User: The target is bacterial methionine–tRNA ligase, with this sequence: MSNDLPKQAETRSAAETLSPSVDSSEIVNAGTPAIQAAAQQADEQIDIELFGRVKLRVGQIESAEKIEKSKKLLKLQVNLGPTYGKRQILAGISQFYQPEELVGRKIVVVANLKPAKLMGEESQGMLLAASNQDLSVLNLVDPGQDLEVGSEVR

The starting minibinder is: SFELKRLIDFLIDLIDFVIDQIPTGKFDAEEIIKLLEEYVKQLSQETKKLIGDYYDKAMKEIKKNKNDPEKVNEILLKFLDQIEELANQ

This is the structural model for those sequences.
């Protein structure tokens, strides 16, 4: 049964208040490191209005290059279409993708993220990628090649 | 010096650690502070003296900006540049 949901907002402990207690201590002892990590990171539910404020678009990578003094960060020039224009986006994907294989690829971009500066470079968005827990596998989210640059992602 | 070159490599790893944390939306520099303190603690007294003012300033600024990954990245890059300058003297 779930052990993370019906918690008081103020407490971090998943099991502090409302466990029916028979044998619950055995569950906590079994697999403690993994259970402990999961119990500490309960994700809050959001409503659809909150999600709708995130603006996702199909972008196309026009160029990519490595950034000196980072083993992970690539500097991408991305076309987001006529509304959002061309943007520089920094992405920590260098260990998974070589720059030359990225050119022409269509990706999904968070278009309304506040700009940030990393390694002396400006980033005007964030691409979406999927990865496993230990970051041994990472894949860019692929909208397909059929869609026009700037198409909405919902 | 050999220790300065190793410190440069370590600082690059810390910078990349900050970069990895940004997509999580949950940045806290406590682990960076811990890792940097433990690393510098193991350096020779000569090296500690050589980097001292740069290290002290960088650490103070990181502690003031613990939840700002952009600022922490900037501080670490500045410290790295300072150490590279020392290594080239």
């Amino acid at each position: 049964m779930s052990n993370d949901l019906p918690k008081q907002a103020e407490t971090r402990s998943a099991a502090e208040t409302l466990s029916p207690s028979v044998d619950s201590s055995e569950i906590v002892n079994a697999g403690t490191p993994a259970i402990q990590a999961a119990a500490q990171q309960a994700d809050e539910q959001i409503d659809i209005e909150l999600f709708g404020r995130v603006k996702l678009r199909v972008g196309q990578i026009e160029s990519a290059e490595k950034i000196e003094k980072s083993k992970k960060l690539l500097k991408l020039q991305v076309n987001l279409g006529p509304t959002y224009g061309k943007r520089q986006i920094l992405a920590g994907i260098s260990q998974f993708y070589q720059p030359e294989e990225l050119v022409g690829r269509k990706i999904v971009v968070v278009a309304n993220l506040k700009p940030a500066k990393l390694m002396g470079e400006e980033s005007q968005g964030m691409l979406l990628a999927a990865s496993n827990q230990d970051l041994s596998v990472l894949n860019l989210v692929d909208p397909g090649q059929d869609l026009e640059v700037g198409s909405e992602v919902r | 010096s050999f220790e300065l070159k190793r410190l440069i490599d370590f600082l690059i790893d810390l910078i990349d650690f900050v970069i990895d944390q940004i997509p999580t939306g949950k940045f806290d520099a406590e682990e960076i502070i811990k890792l940097l303190e433990e690393y510098v603690k193991q350096l020779s007294q000569e090296t500690k003296k050589l980097i001292g003012d740069y290290y002290d300033k960088a650490m103070k600024e990181i502690k003031k900006n613990k939840n700002d990954p952009e600022k922490v990245n900037e501080i670490l890059l500045k410290f790295l540049d300072q150490i590279e300058e020392l290594a080239n003297q």

Expert: All structures and binding outcomes here are predictions, with no experimental measurements behind them.

User: The first step is Q42R with N73L. Binder Q42 has no steady contact, while N73 rests on target L118 and hydrogen-bonds to the M119 backbone. What happens?

Expert: Predicted binding is stronger, and both mutations carry forward. The pose shifts, and binder L73 keeps the L118 contact without the hydrogen bond. Leucine plausibly suits this greasy neighbor better, though R42, still without a contact, could contribute.

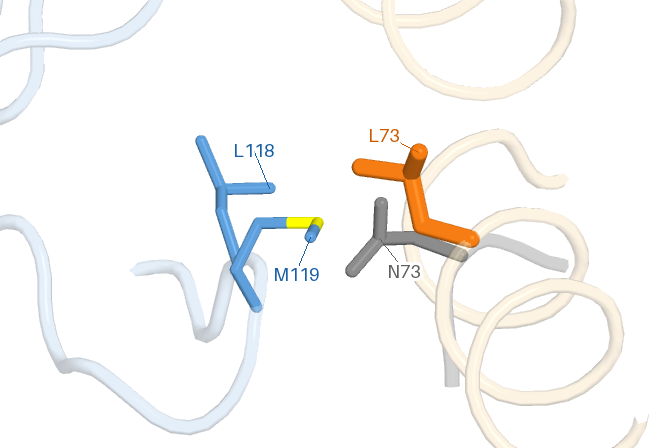
N73L beside target L118 and M119, with the old side chain gray, the new one orange and target residues blue. In every panel, a dashed line is a polar contact in that particular model; the discussion ignores those that don't recur across predictions.

User: Next come I15G and E74D. Binder I15 packs against target M119, and E74 has no lasting contact.

Expert: Both are kept, as predicted binding strengthens. G15 loses the packing, D74 grazes M119, and binder D9 gains a salt bridge to target K71. Removing bulk may let the first helix settle differently.

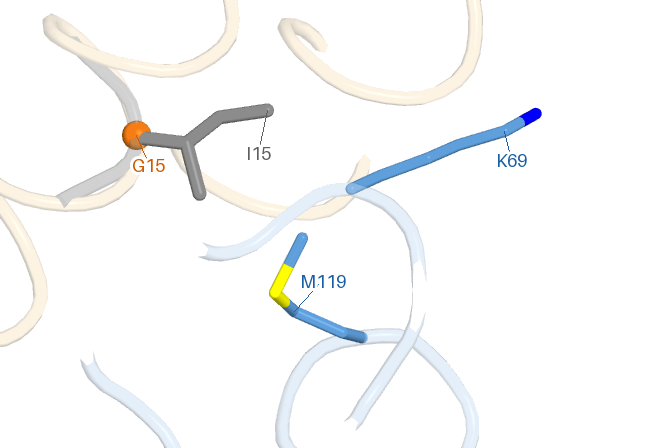
I15G with target K69 and M119.

User: What about D16S? Binder D16 lies against target S70, K71 and K72, hydrogen-bonding to S70 and the K71 backbone.

Expert: Predicted binding is much weaker, with no reliable pose, so D16 stays. Serine is shorter and uncharged, and probably cannot replace a carboxylate anchoring this lysine-rich loop.

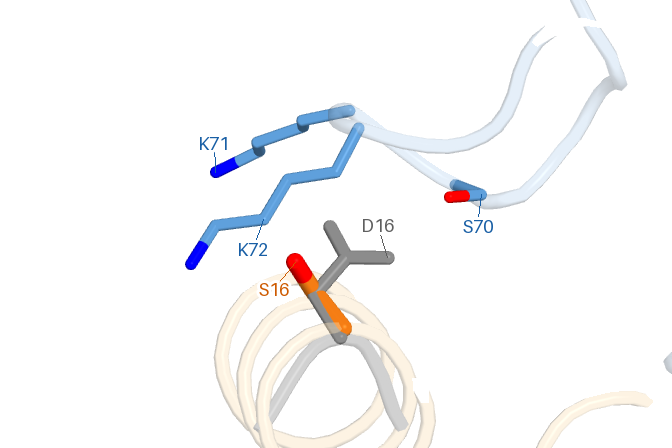
D16S laid onto the earlier pose, with target S70, K71 and K72.

User: And L80A, where the binder's leucine leans on target K69?

Expert: That gives weaker predicted binding and is dropped. The contact disappears and the pose moves. Alanine is likely too short to cover the hydrocarbon part of the lysine.

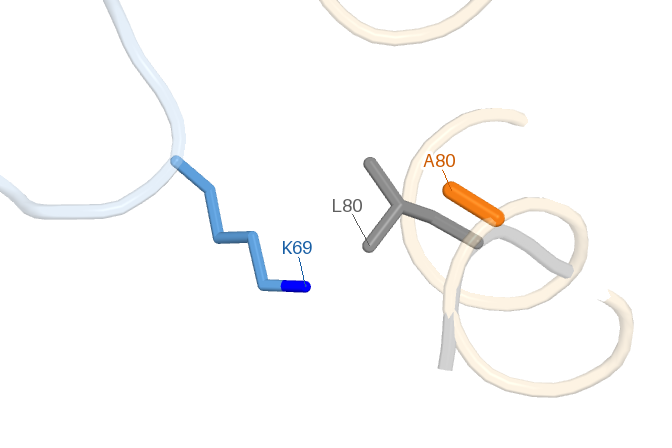
L80A next to target K69.

User: How do E70R and E84Q fare? Binder E70 touches target A116 and hydrogen-bonds to the K117 backbone, while E84 pairs with target K69.

Expert: Predicted binding weakens, and neither is kept. R70 still touches A116, but the hydrogen bond and the salt bridge are gone. Removing two acids facing lysines probably hurts, though their shares cannot be separated.

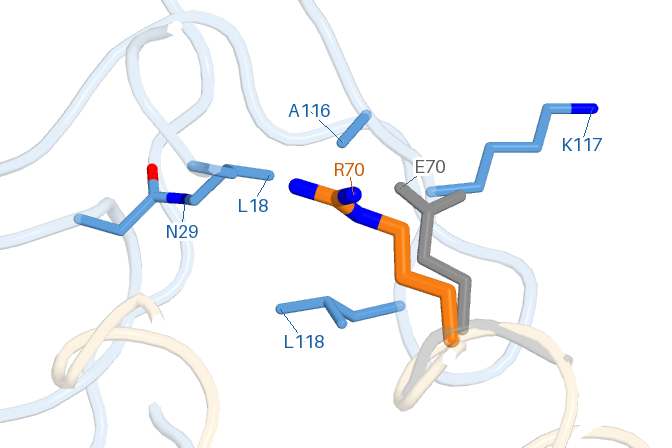
E70R near target A116, K117 and L118, with the old binder laid onto the new pose.

User: Now I19F, T24S and L77I. Binder I19 contacts target L73, L77 contacts target M119, and T24 has no steady partner.

Expert: The set is discarded for weaker predicted binding. F19 reaches target L73, L90 and L118, and I77 adds target K69, but the pose shifts and binder D16 stops packing against K71. The bulky ring may displace the helix despite making more contacts.

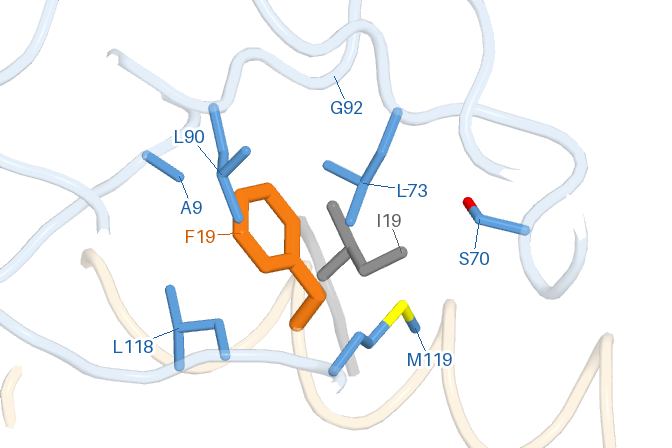
I19F among target L73, L90, L118 and M119.

User: What of I8M, P23M and T24R? None of these binder residues holds a contact.

Expert: Predicted binding comes out stronger, and all three join the best design so far. M23 packs against target L90, R24 brushes target L135, and M8 stays free. The new nonpolar contact, or removing a helix-straining proline, may outweigh what the shifted pose loses: binder D20's salt bridge to K72 and D16's packing on K71.

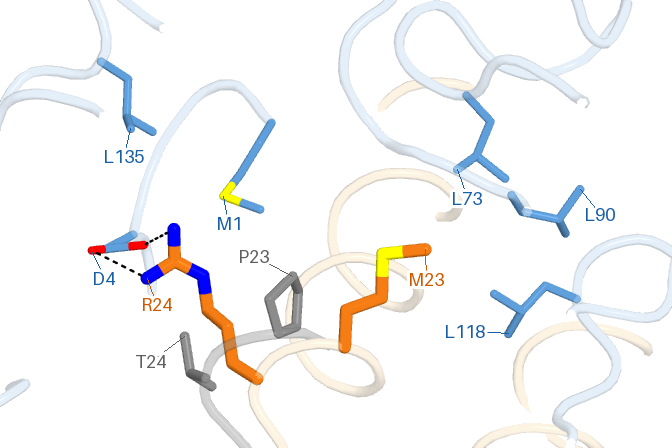
P23M and T24R with target L73, L90, L118 and L135.

User: Then D16E, I22V and L80Y. Binder D16 grips the target's S70–K72 loop, I22 touches target L118, and L80 touches target K69.

Expert: Far weaker binding is predicted, and they are dropped. No dependable pose emerges. Given D16S, the loop may need aspartate's exact reach, but the other two mutations could also be responsible.

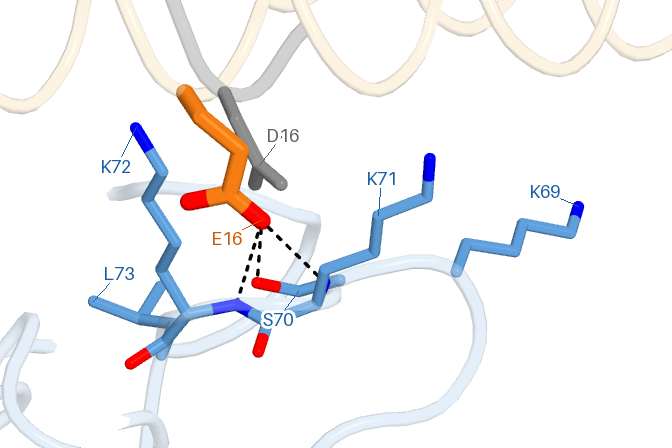
D16E beside the target stretch from K69 to L73.

User: Suppose I22G, E70A and L73A come together. Binder I22 and L73 both contact target L118, and E70 sits on A116 and K117, bonding to the latter's backbone.

Expert: Predicted binding is much weaker, so none survives. G22 and A73 lose their contacts, and A70 only skims K117 and L118. Trimming all three likely strips away the hold on this target strand.

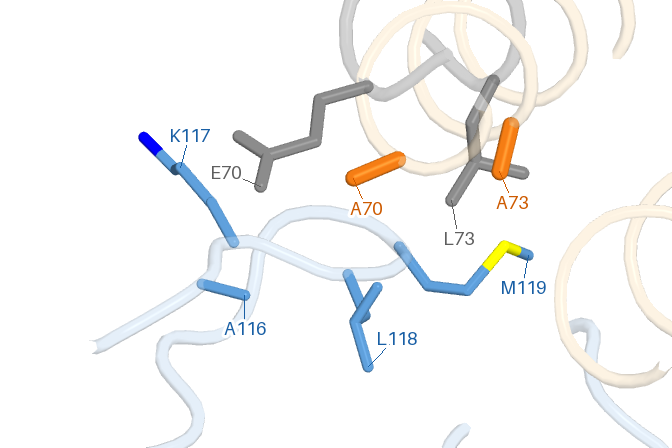
E70A and L73A facing target A116, K117, L118 and M119.

User: And I19R, Q21M and R24N? Binder I19 meets target L73 and M119, Q21 has no steady contact, and R24 brushes target L135.

Expert: These are rejected, with far weaker predicted binding and no trustworthy pose. A long, charged arginine in a nonpolar spot is a plausible cause, though it is not isolated.

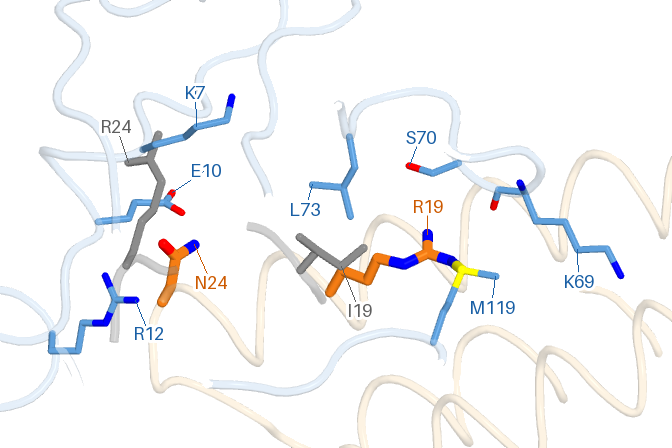
I19R and R24N with target residues including S70, L73 and M119.

User: What do D9N and R24E do? Binder D9 forms a salt bridge with target K71, and R24 grazes L135.

Expert: Predicted binding is essentially unchanged, so the best design so far stands. N9 hydrogen-bonds to K71, E24 has no steady partner, and binder D20 regains its bridge to target K72. These gains and losses may cancel.

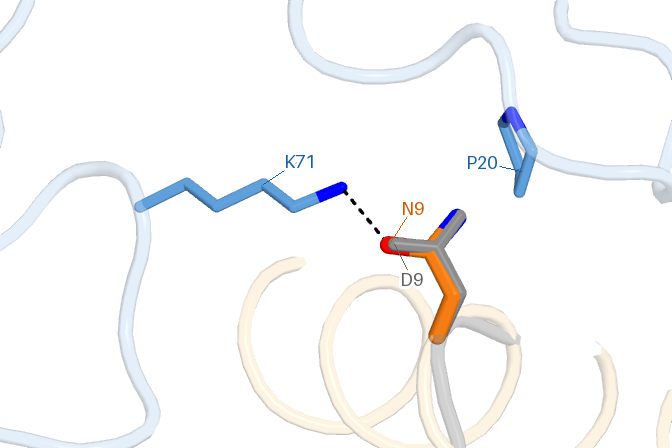
D9N near target P20 and K71, with the old binder laid onto the new pose.

User: How about I19A alone, at the binder residue touching target L73 and M119?

Expert: Stronger binding is predicted, and A19 is adopted. It touches those residues only lightly, but the pose shifts and binder M23 now packs against target L73 and L118. A small residue seems to make room for the methionine, consistent with the setbacks involving phenylalanine and arginine here.

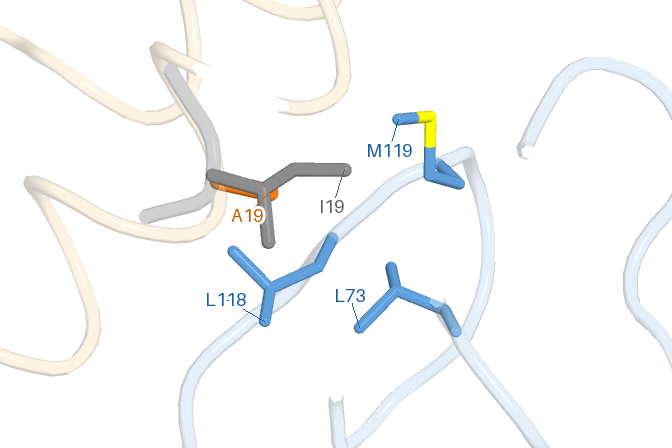
I19A with target L73, L118 and M119.

User: Next are R6K, F10Y and L77V. Of these binder residues, only L77 has a steady contact, with target M119.

Expert: Predicted binding grows stronger, and all three are retained. V77 keeps M119, K6 and Y10 make no stable contacts, and the shifted pose brings binder E84 near the like-charged target E68. The contacts do not explain the gain.

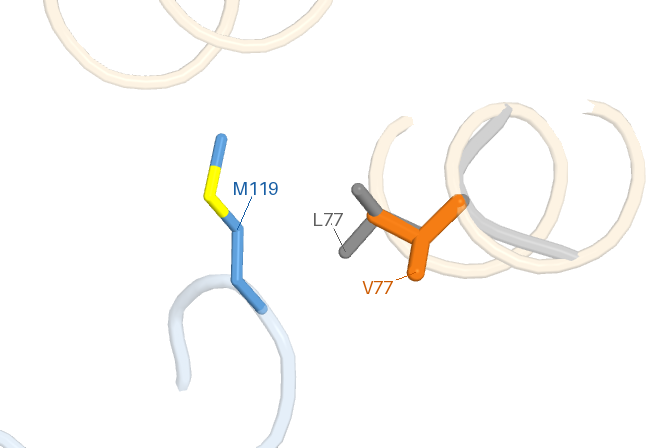
L77V beside target M119, with the old binder laid onto the new pose.

User: What follows from G15A, R24L and D81S? Binder G15 and R24 lightly touch target M119 and L135 respectively, and D81 forms a salt bridge with target K69.

Expert: Predicted binding is weaker, so they are set aside. A15 still grazes M119, L24 loses L135, and binder I12 leaves target S70. S81 offers K69 only a hydrogen bond, probably a poorer match than a charged partner.

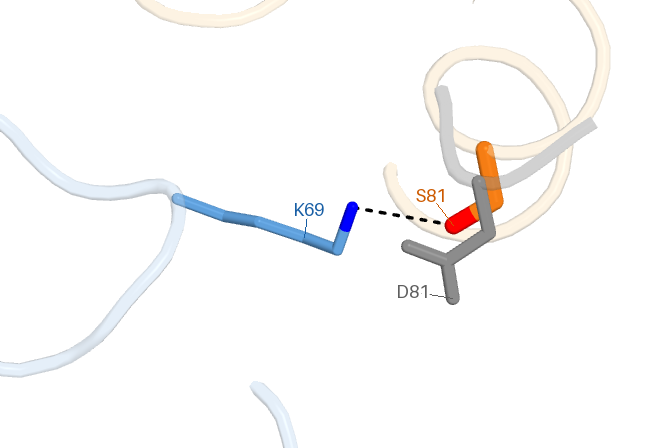
D81S next to target K69.

User: And E70D, V77I and E84K? Binder E70 contacts target A116 and K117, with its backbone hydrogen bond. V77 touches M119, and E84 pairs with K69 near E68.

Expert: The result is weaker predicted binding, and none is kept. D70 touches only K117 and loses the hydrogen bond, perhaps for lack of reach. I77 adds target K69, and K84 switches its salt bridge to E68, apparently without compensating.

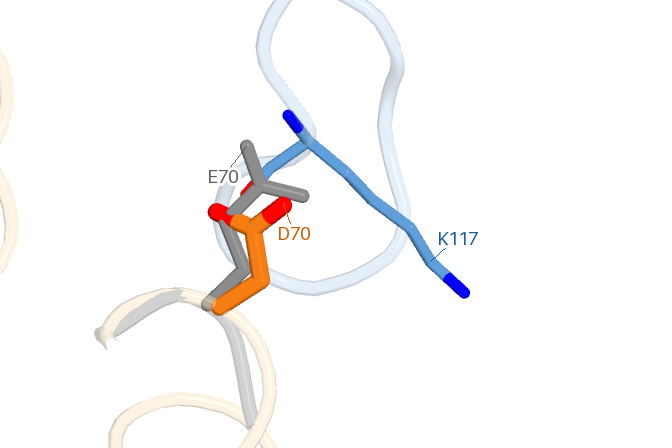
E70D at target K117, with the old binder laid onto the new pose.

User: Consider F17L, L73F and E84M. Binder F17 has no steady contact, L73 packs against target L118 and M119, and E84 bridges to K69.

Expert: Predicted binding is far weaker, and the set is dropped. F73 keeps both partners, but binder I22 and M23 lose L118 while A19 gains it, suggesting the ring disrupts the packing. M84 also gives up the salt bridge, and L17 remains free.

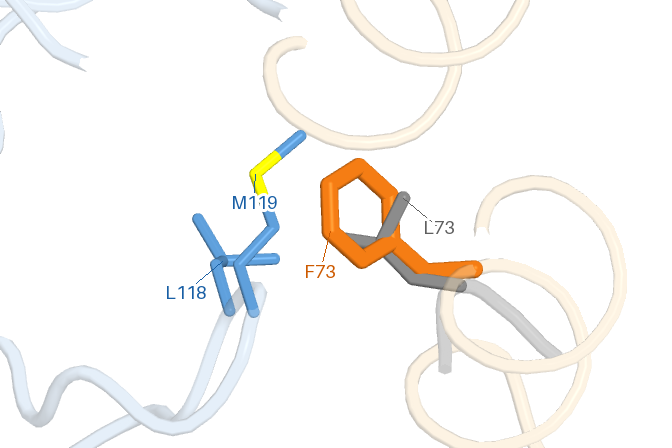
L73F against target L118 and M119.

User: What about D9R with E70Y? Binder D9 pairs with target K71, and E70 holds A116 and K117.

Expert: Neither carries forward, because predicted binding is much weaker. R9 loses K71, which may repel it. Y70 lies against A116 and L118 but lacks the K117 backbone hydrogen bond, like every replacement tried there.

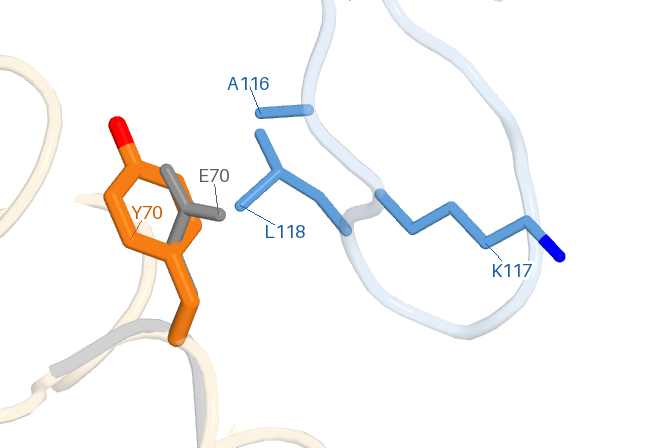
E70Y with target A116, K117 and L118.

User: And E3D, at a binder position with no steady target contact?

Expert: Predicted binding stays about the same, and the mutation is not adopted. The pose shifts, but D3 also finds no partner, so shortening this acid seems to matter little.

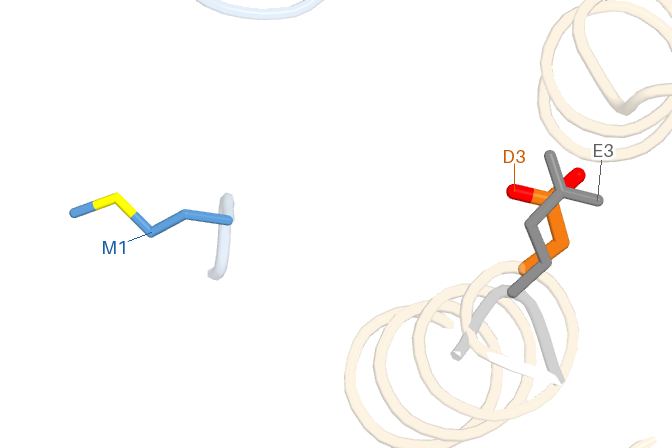
E3D with target M1.

User: Which design is best overall, and what does this target want?

Expert: The best comes from the step with R6K, F10Y and L77V, and also carries I8M, I15G, I19A, P23M, T24R, Q42R, N73L and E74D. Its predicted binding is much stronger than the start's, with a confidently modelled interface.

Its sequence is: SFELKKLMDYLIDLGDFVADQIMRGKFDAEEIIKLLEEYVKRLSQETKKLIGDYYDKAMKEIKKNKNDPEKVLDILVKFLDQIEELANQ

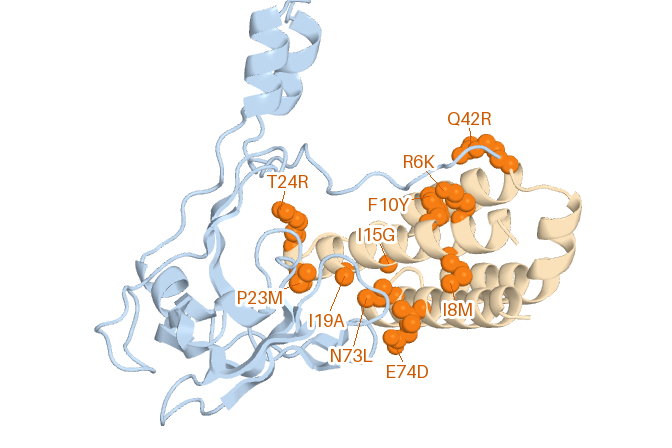
The final complex, with the target pale blue, the binder pale orange and side chains that differ from the start as orange spheres.

At the target's K69–K72 loop, the predictions favor acidic partners. Binder D16 anchors the loop, D9 and D13 pair with K71, and D81 and E84 pair with K69. Nonpolar I12 and L80 add packing, with L80 supported by a single mutation. On the neighboring strand, binder E70 appears to have the right length and chemistry to hydrogen-bond to the target's K117 backbone.

At the greasy patch of target L73, L118 and M119, the predictions favor flexible or moderately sized nonpolar residues: binder I22, M23, L73 and V77, with small residues at 15 and 19 leaving room.

They disfavor replacing binder D16 or E70, shortening L80, stripping the packing around target L118, placing bulky side chains at binder 19 or 73, and turning positive charges toward the target's lysines. Apart from D16S and L80A, these warnings rest on combined mutations and are less certain.